# Minibinder variants against an Actinomycetota NYN domain-containing protein

The binder covered a broad surface of the target, an NYN domain-containing protein from Actinomycetota. This surface ran from a largely hydrophobic helix, across a loop containing proline and glycine, to neighboring strands and a patch of aromatic and arginine side chains. All structures and binding outcomes here were computed, and none came from an experiment.

Target sequence, possibly one domain of the protein: MRSIDKISLIDHENETMGPRAQPHMYPVLNQLLTALVPGGLGHVAVGTSCGGSPIMFAANGFPGARQVFEHGTDGAERALIGYLDNHFHDAHIGELVIASGDGAFVKVAAKYKARGTKITVIANRGTLSHYLRQVADEVIYLPTDWQLTYAA

Starting binder, 93 residues: GLDLDKLEKELIEYVENPIPTSEEIKKGPLGKFSSDPVLLTRLFEAIMKDKKYSKKVKKLIKKLDKTTDPDKIAEIFLEYRKVQLEYVKELKQ

Each mutant was made from the incumbent, the best design so far, and compared with it. All substitutions were in the binder.

## 1. Leucine 30 to phenylalanine, isoleucine 73 to tyrosine

The modelled interface deteriorated sharply. Loop residue Leu30 had nestled against target Arg2, Ile4, His43 and Phe88, while Ile73 in helix 5 only grazed the target. The mutant could not be placed reliably, so its contacts were unknown. The larger rings may have caused crowding, but neither could be blamed alone.

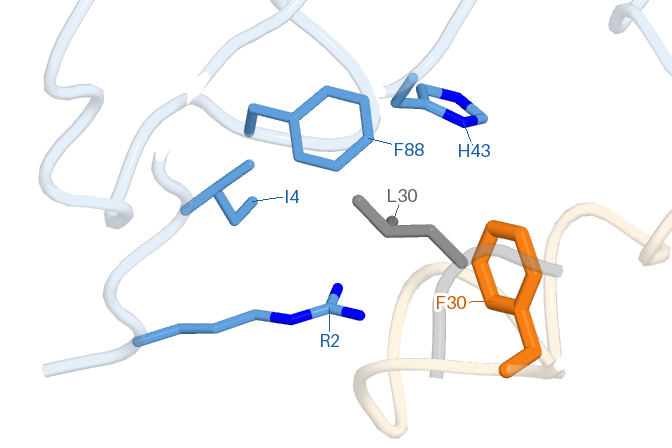
Leucine 30 to phenylalanine, overlaid on the earlier pose, with the old side chain gray, the new one orange, and target Arg2, Ile4, His43 and Phe88 blue. Each close-up shows one of several predicted models, with close polar atoms joined by dashes; some don't hold up in repeat predictions, and the text doesn't count them.

## 2. Phenylalanine 33 to glutamine, serine 35 to glycine

The calculation strongly favored this pair, and the mutant became the incumbent. Loop residue Phe33 had lain against target Asn30, Val44, Phe62, Pro63 and Ala65. Gln33 stayed against Val44 and Phe62 and hydrogen-bonded to Asn30. Gly35 brushed target Pro63, whereas serine had made no lasting contact.

Hydrogen bonds involving the backbone also appeared from binder Gly31 to target His43 and from binder Asp65 to target His71. Losing a bulky ring, gaining glycine's flexibility, or both may have let the loop settle better.

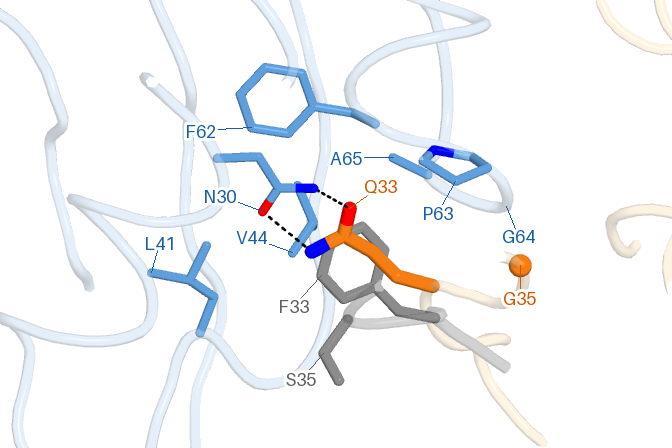
Phenylalanine 33 to glutamine and serine 35 to glycine, beside target Asn30, Val44, Phe62 and Pro63.

## 3. Isoleucine 19 to valine

The modelled interface was essentially unchanged, and the incumbent stayed. Both side chains rested on target Gly64, suggesting that this loop position did not need isoleucine's extra carbon.

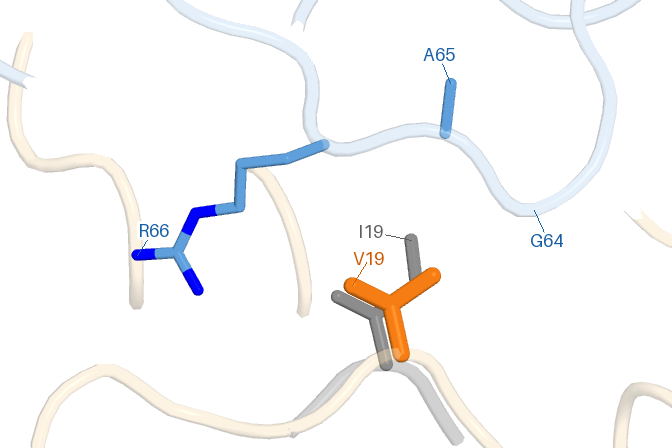
Isoleucine 19 to valine, near target Gly64, Ala65 and Arg66.

## 4. Serine 34 to aspartate, isoleucine 61 to valine

This mutant was disfavored by the calculation and set aside. Ser34 had shared a backbone-to-backbone hydrogen bond with target Pro63, which Asp34 merely skimmed. Binder Leu30 and Gly31 also lost their backbone hydrogen bonds to target His43, although new contacts formed elsewhere. In helix 4, Val61 retained isoleucine's contacts with target Gly52 and Met56, so a disturbed loop seemed the likelier cause.

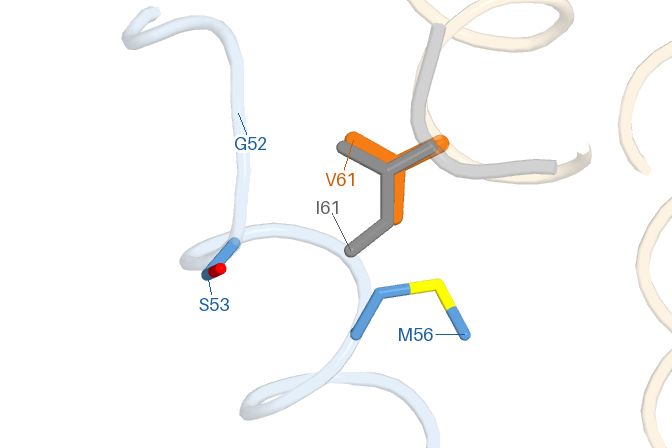
Isoleucine 61 to valine, with target Gly52, Ser53 and Met56.

## 5. Isoleucine 25 to serine

The calculation showed no clear preference, so isoleucine remained. In helix 2, Ser25 kept the backbone hydrogen bond to target Arg2 but traded packing against target Tyr83 and His87 for a hydrogen bond to Arg66. Binder Ser22 and Lys26 gained packing against His87, perhaps compensating.

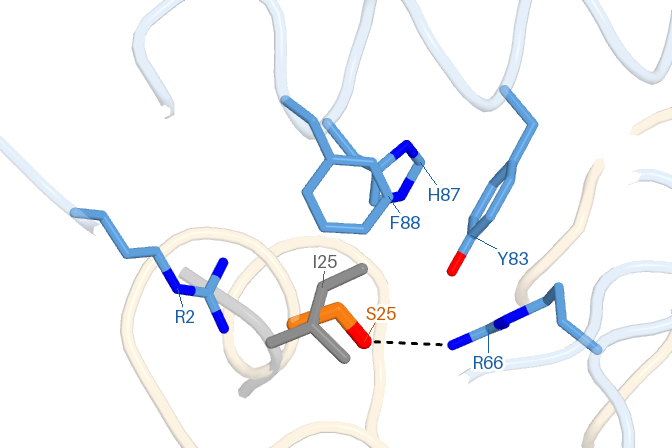
Isoleucine 25 to serine, among target Arg2, Arg66, Tyr83 and His87.

## 6. Isoleucine 25 to tryptophan, phenylalanine 77 to tyrosine

The pair was heavily disfavored by the calculation and dropped. Trp25 reached target His43, Arg66 and Phe88 and kept Tyr83, but left His87. In helix 5, Phe77 had contacted target Ile55, Met56, Ala59 and Gln67; Tyr77 retained only Ala59, hydrogen-bonding to its backbone. The bulky indole or a hydroxyl on a mostly nonpolar surface may have been costly, but their effects were not separated.

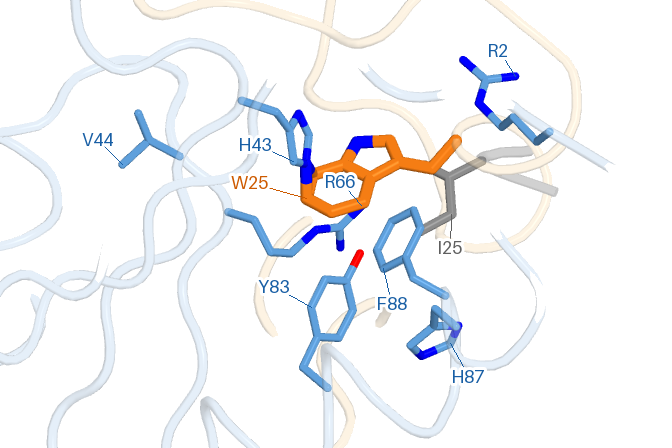
Isoleucine 25 to tryptophan, among target His43, Arg66, Tyr83, His87 and Phe88.

## 7. Phenylalanine 77 to leucine

The modelled interface improved, and Leu77 was carried forward with Gln33 and Gly35. Leucine kept target Ala59 and Gln67 while giving up Ile55 and Met56. Elsewhere, binder Ser22, Ile25 and Ile61 gained packing against target His87, Phe88 and Ser53, respectively, although binder Asp65 lost its hydrogen bonds. A smaller nonpolar side chain plausibly let the surrounding helices sit more comfortably.

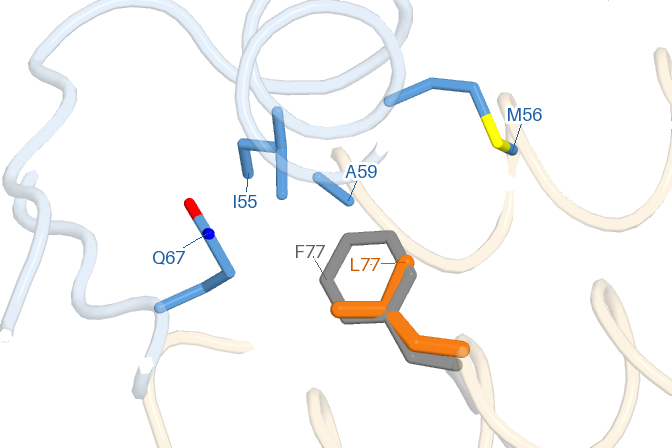
Phenylalanine 77 to leucine, facing target Ile55, Met56, Ala59 and Gln67.

## 8. Aspartate 65 to alanine, isoleucine 73 to leucine

These substitutions made little computed difference and were not kept. Ala65 in helix 4 touched target Gly51 as aspartate had, suggesting that the charge was dispensable. Leu73 replaced glancing contacts with packing against target Val68.

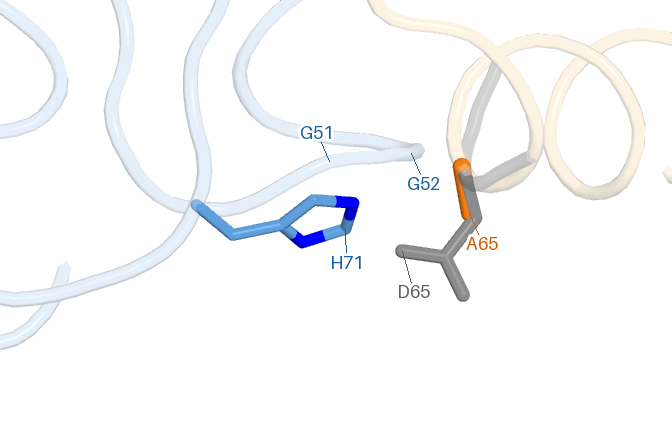
Aspartate 65 to alanine, near target Gly51, Gly52 and His71.

## 9. Phenylalanine 44 to valine, tyrosine 80 to valine

The modelled interface held level, leaving the incumbent in place. Val44 in helix 3 preserved contacts with target Met56 and Phe57 and added Asn60. Val80 in helix 5 kept target Met56 but lost tyrosine's packing and hydrogen bond with Asn60. Binder Gln84 bonded to Asn60 instead, possibly offsetting the loss.

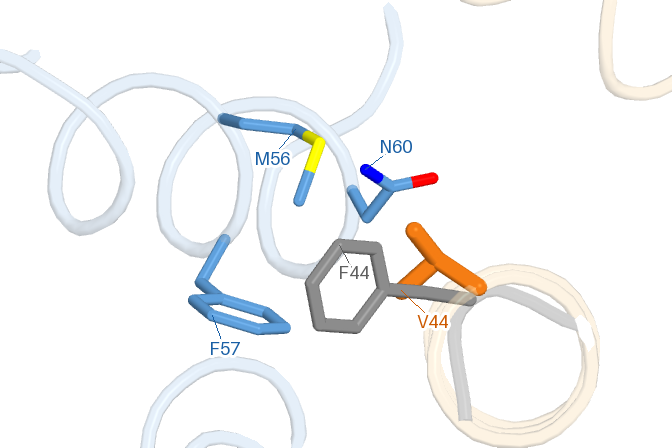
Phenylalanine 44 to valine, facing target Met56, Phe57 and Asn60.

## 10. Isoleucine 19 to valine, alongside leucine 77

On the newer incumbent, this substitution was again neutral in the calculation and was not adopted. Contact with target Gly64 persisted, while binder Leu30 regained target Arg2 and binder Ser22 lost target His87.

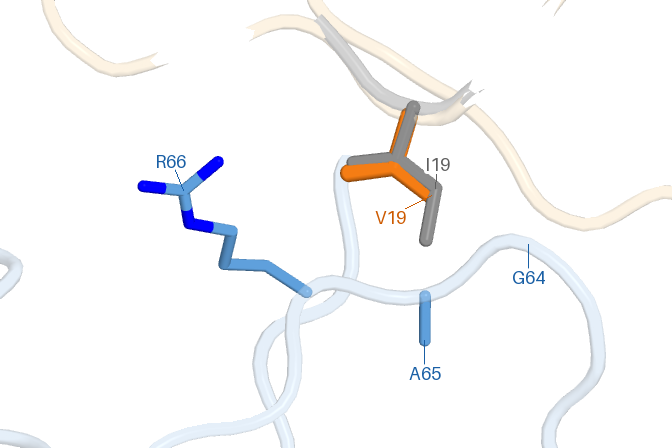
Isoleucine 19 to valine, beside target Gly64, Ala65 and Arg66.

## 11. Proline 70 to tryptophan, arginine 81 to histidine

The calculation neither favored nor disfavored this helix 5 pair, and the incumbent stood. Pro70 had touched target Val68; tryptophan also reached Tyr83, Asn86 and His87. His81 lost arginine's hydrogen bonds to target Asn60 and the Ala59 backbone, and binder Gln33 switched its hydrogen bonding from target Asn30 to His43 and Val44. Gains and losses may have cancelled.

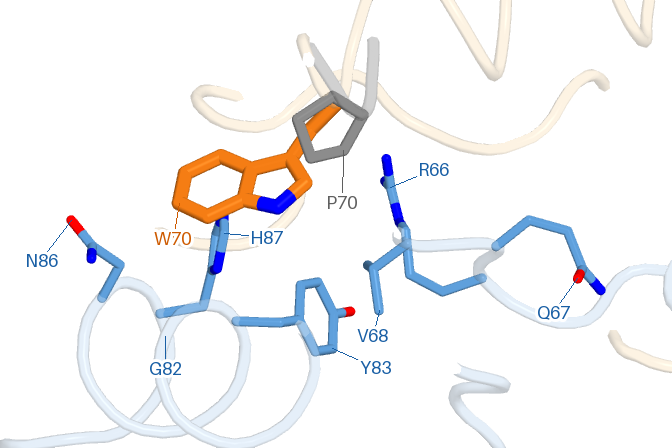
Proline 70 to tryptophan, with target Val68, Tyr83, Asn86 and His87.

## 12. Isoleucine 61 to glutamine, threonine 68 to isoleucine

The predicted result was a near tie, so neither was retained. Gln61 kept target Ser53 and Met56 but lost Gly52, and loop residue Ile68 kept target Phe69 but lost Glu70. Binder Asp65 recovered its hydrogen bond to the Gly52 backbone, perhaps balancing the reduced packing.

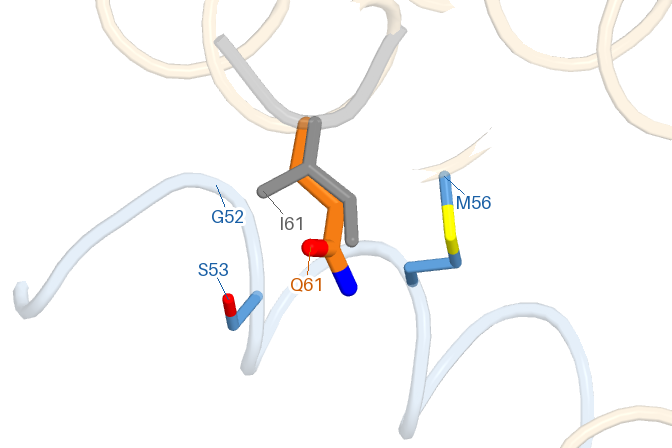
Isoleucine 61 to glutamine, near target Gly52, Ser53 and Met56.

## 13. Glutamine 33 to proline, serine 34 to glutamine

The modelled interface fared about as well as the incumbent's, which was kept. Pro33 gave up the hydrogen bond to target Asn30 and the packing against Val44 and Phe62, only brushing Pro63 and Gly64. Gln34 preserved serine's backbone bond to target Pro63. This suggested that the particular contacts of Gln33 were not essential to the gain in mutant 2.

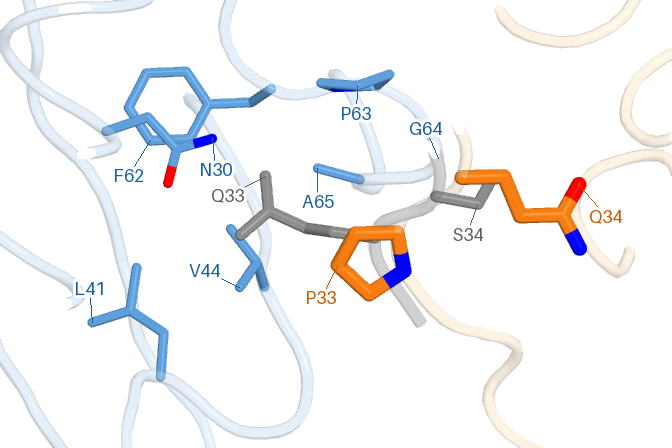
Glutamine 33 to proline and serine 34 to glutamine, with target Asn30, Val44, Phe62, Pro63 and Gly64.

## 14. Leucine 40 to arginine

The calculation was indifferent, and leucine stayed. Arg40 in helix 3 maintained contact with target Pro63 and extended to Asn60, while binder Ser22 lost target His87. Arginine's aliphatic stem probably stood in for leucine.

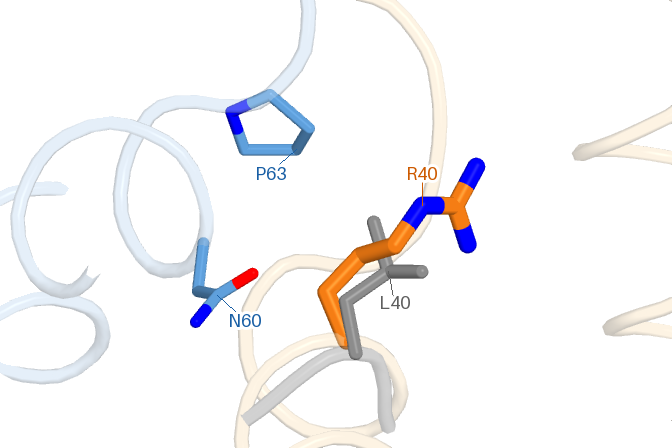
Leucine 40 to arginine, beside target Asn60 and Pro63.

## 15. Phenylalanine 44 to glutamine, leucine 64 to histidine

No appreciable change was predicted, and the pair was not taken up. Gln44 held target Phe57 but lost Met56. In helix 4, His64 kept target Ile55 and exchanged Gly52 and Met56 for Phe69. New packing by binder Val38 and Thr41, against target Pro27 and Phe57 respectively, may have compensated.

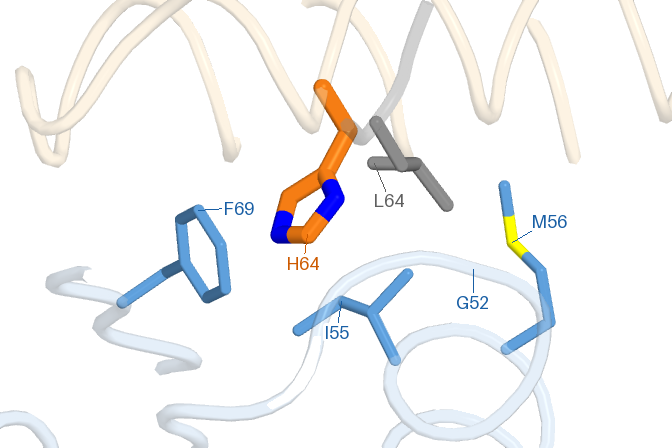
Leucine 64 to histidine, among target Gly52, Ile55, Met56 and Phe69.

## 16. Lysine 27 to leucine, isoleucine 73 to lysine

The modelled interface deteriorated, so the incumbent remained. Lys27 in helix 2 had lightly touched target Arg2, whereas leucine found no steady partner. Lys73 lay against target Phe69, which isoleucine had only grazed. These local changes did not readily explain the outcome, though binder Ser22 and Ile61 also lost target His87 and Ser53, respectively.

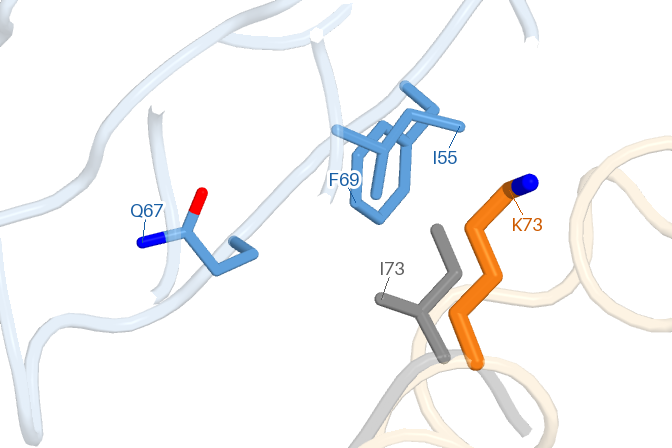
Isoleucine 73 to lysine, facing target Ile55, Gln67 and Phe69.

## 17. Leucine 30 to valine, leucine 64 to arginine

The calculation disfavored this mutant, and it was discarded. Val30 kept leucine's contacts with target Ile4, His43 and Phe88 and added a backbone hydrogen bond to His43. Arg64 traded target Gly52 and Met56 for Phe69. His64 had made the same trade without a net penalty, so the cost may have come from arginine's charge or valine's shorter reach; the contacts did not settle which.

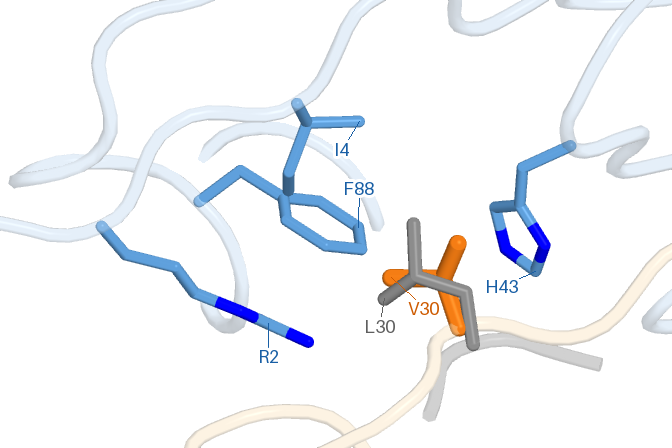
Leucine 30 to valine, with target Arg2, Ile4, His43 and Phe88.

## The resulting design

The best design overall was mutant 7, combining phenylalanine 33 to glutamine, serine 35 to glycine and phenylalanine 77 to leucine. The calculation favored it strongly over the start, and its interface was predicted with confidence.

Final sequence: GLDLDKLEKELIEYVENPIPTSEEIKKGPLGKQSGDPVLLTRLFEAIMKDKKYSKKVKKLIKKLDKTTDPDKIAEILLEYRKVQLEYVKELKQ

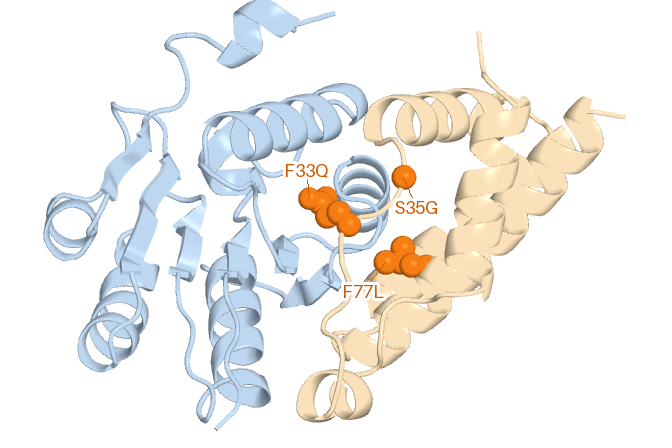
The whole final complex, with the target pale blue, the binder pale orange, and side chains that differ from the start as orange spheres.

## What this target wants from a binder

The predictions favored a binder loop held by backbone hydrogen bonds, from Gly28, Gly31 and Ser34 to target Arg2, His43 and Pro63, respectively. Within that loop they preferred glutamine 33 with glycine 35 to phenylalanine with serine, although proline 33 with glutamine 34 did about as well. Against target Ala59 and Gln67, they favored a medium-sized aliphatic residue at binder position 77, the only gain traced to a single substitution.

Binder Leu30 supplied hydrophobic packing against target Ile4, His43 and Phe88, and both mutants replacing it lost ground. Binder Pro37 against target Pro27 and Pro63, and the salt bridge from binder Asp71 to target Arg66, also supported the modelled interface but were never varied. Binder positions 19, 25, 40, 44, 65 and 80 accepted smaller or more polar side chains without a predicted gain.

The predictions argued against aromatic pairs at binder positions 30 and 73, tryptophan 25 with tyrosine 77, aspartate 34 with valine 61, leucine 27 with lysine 73, and valine 30 with arginine 64. Each warning applied to the pair rather than to either member alone. Overall, they favored moderate side-chain size and preserved loop backbone contacts over added bulk.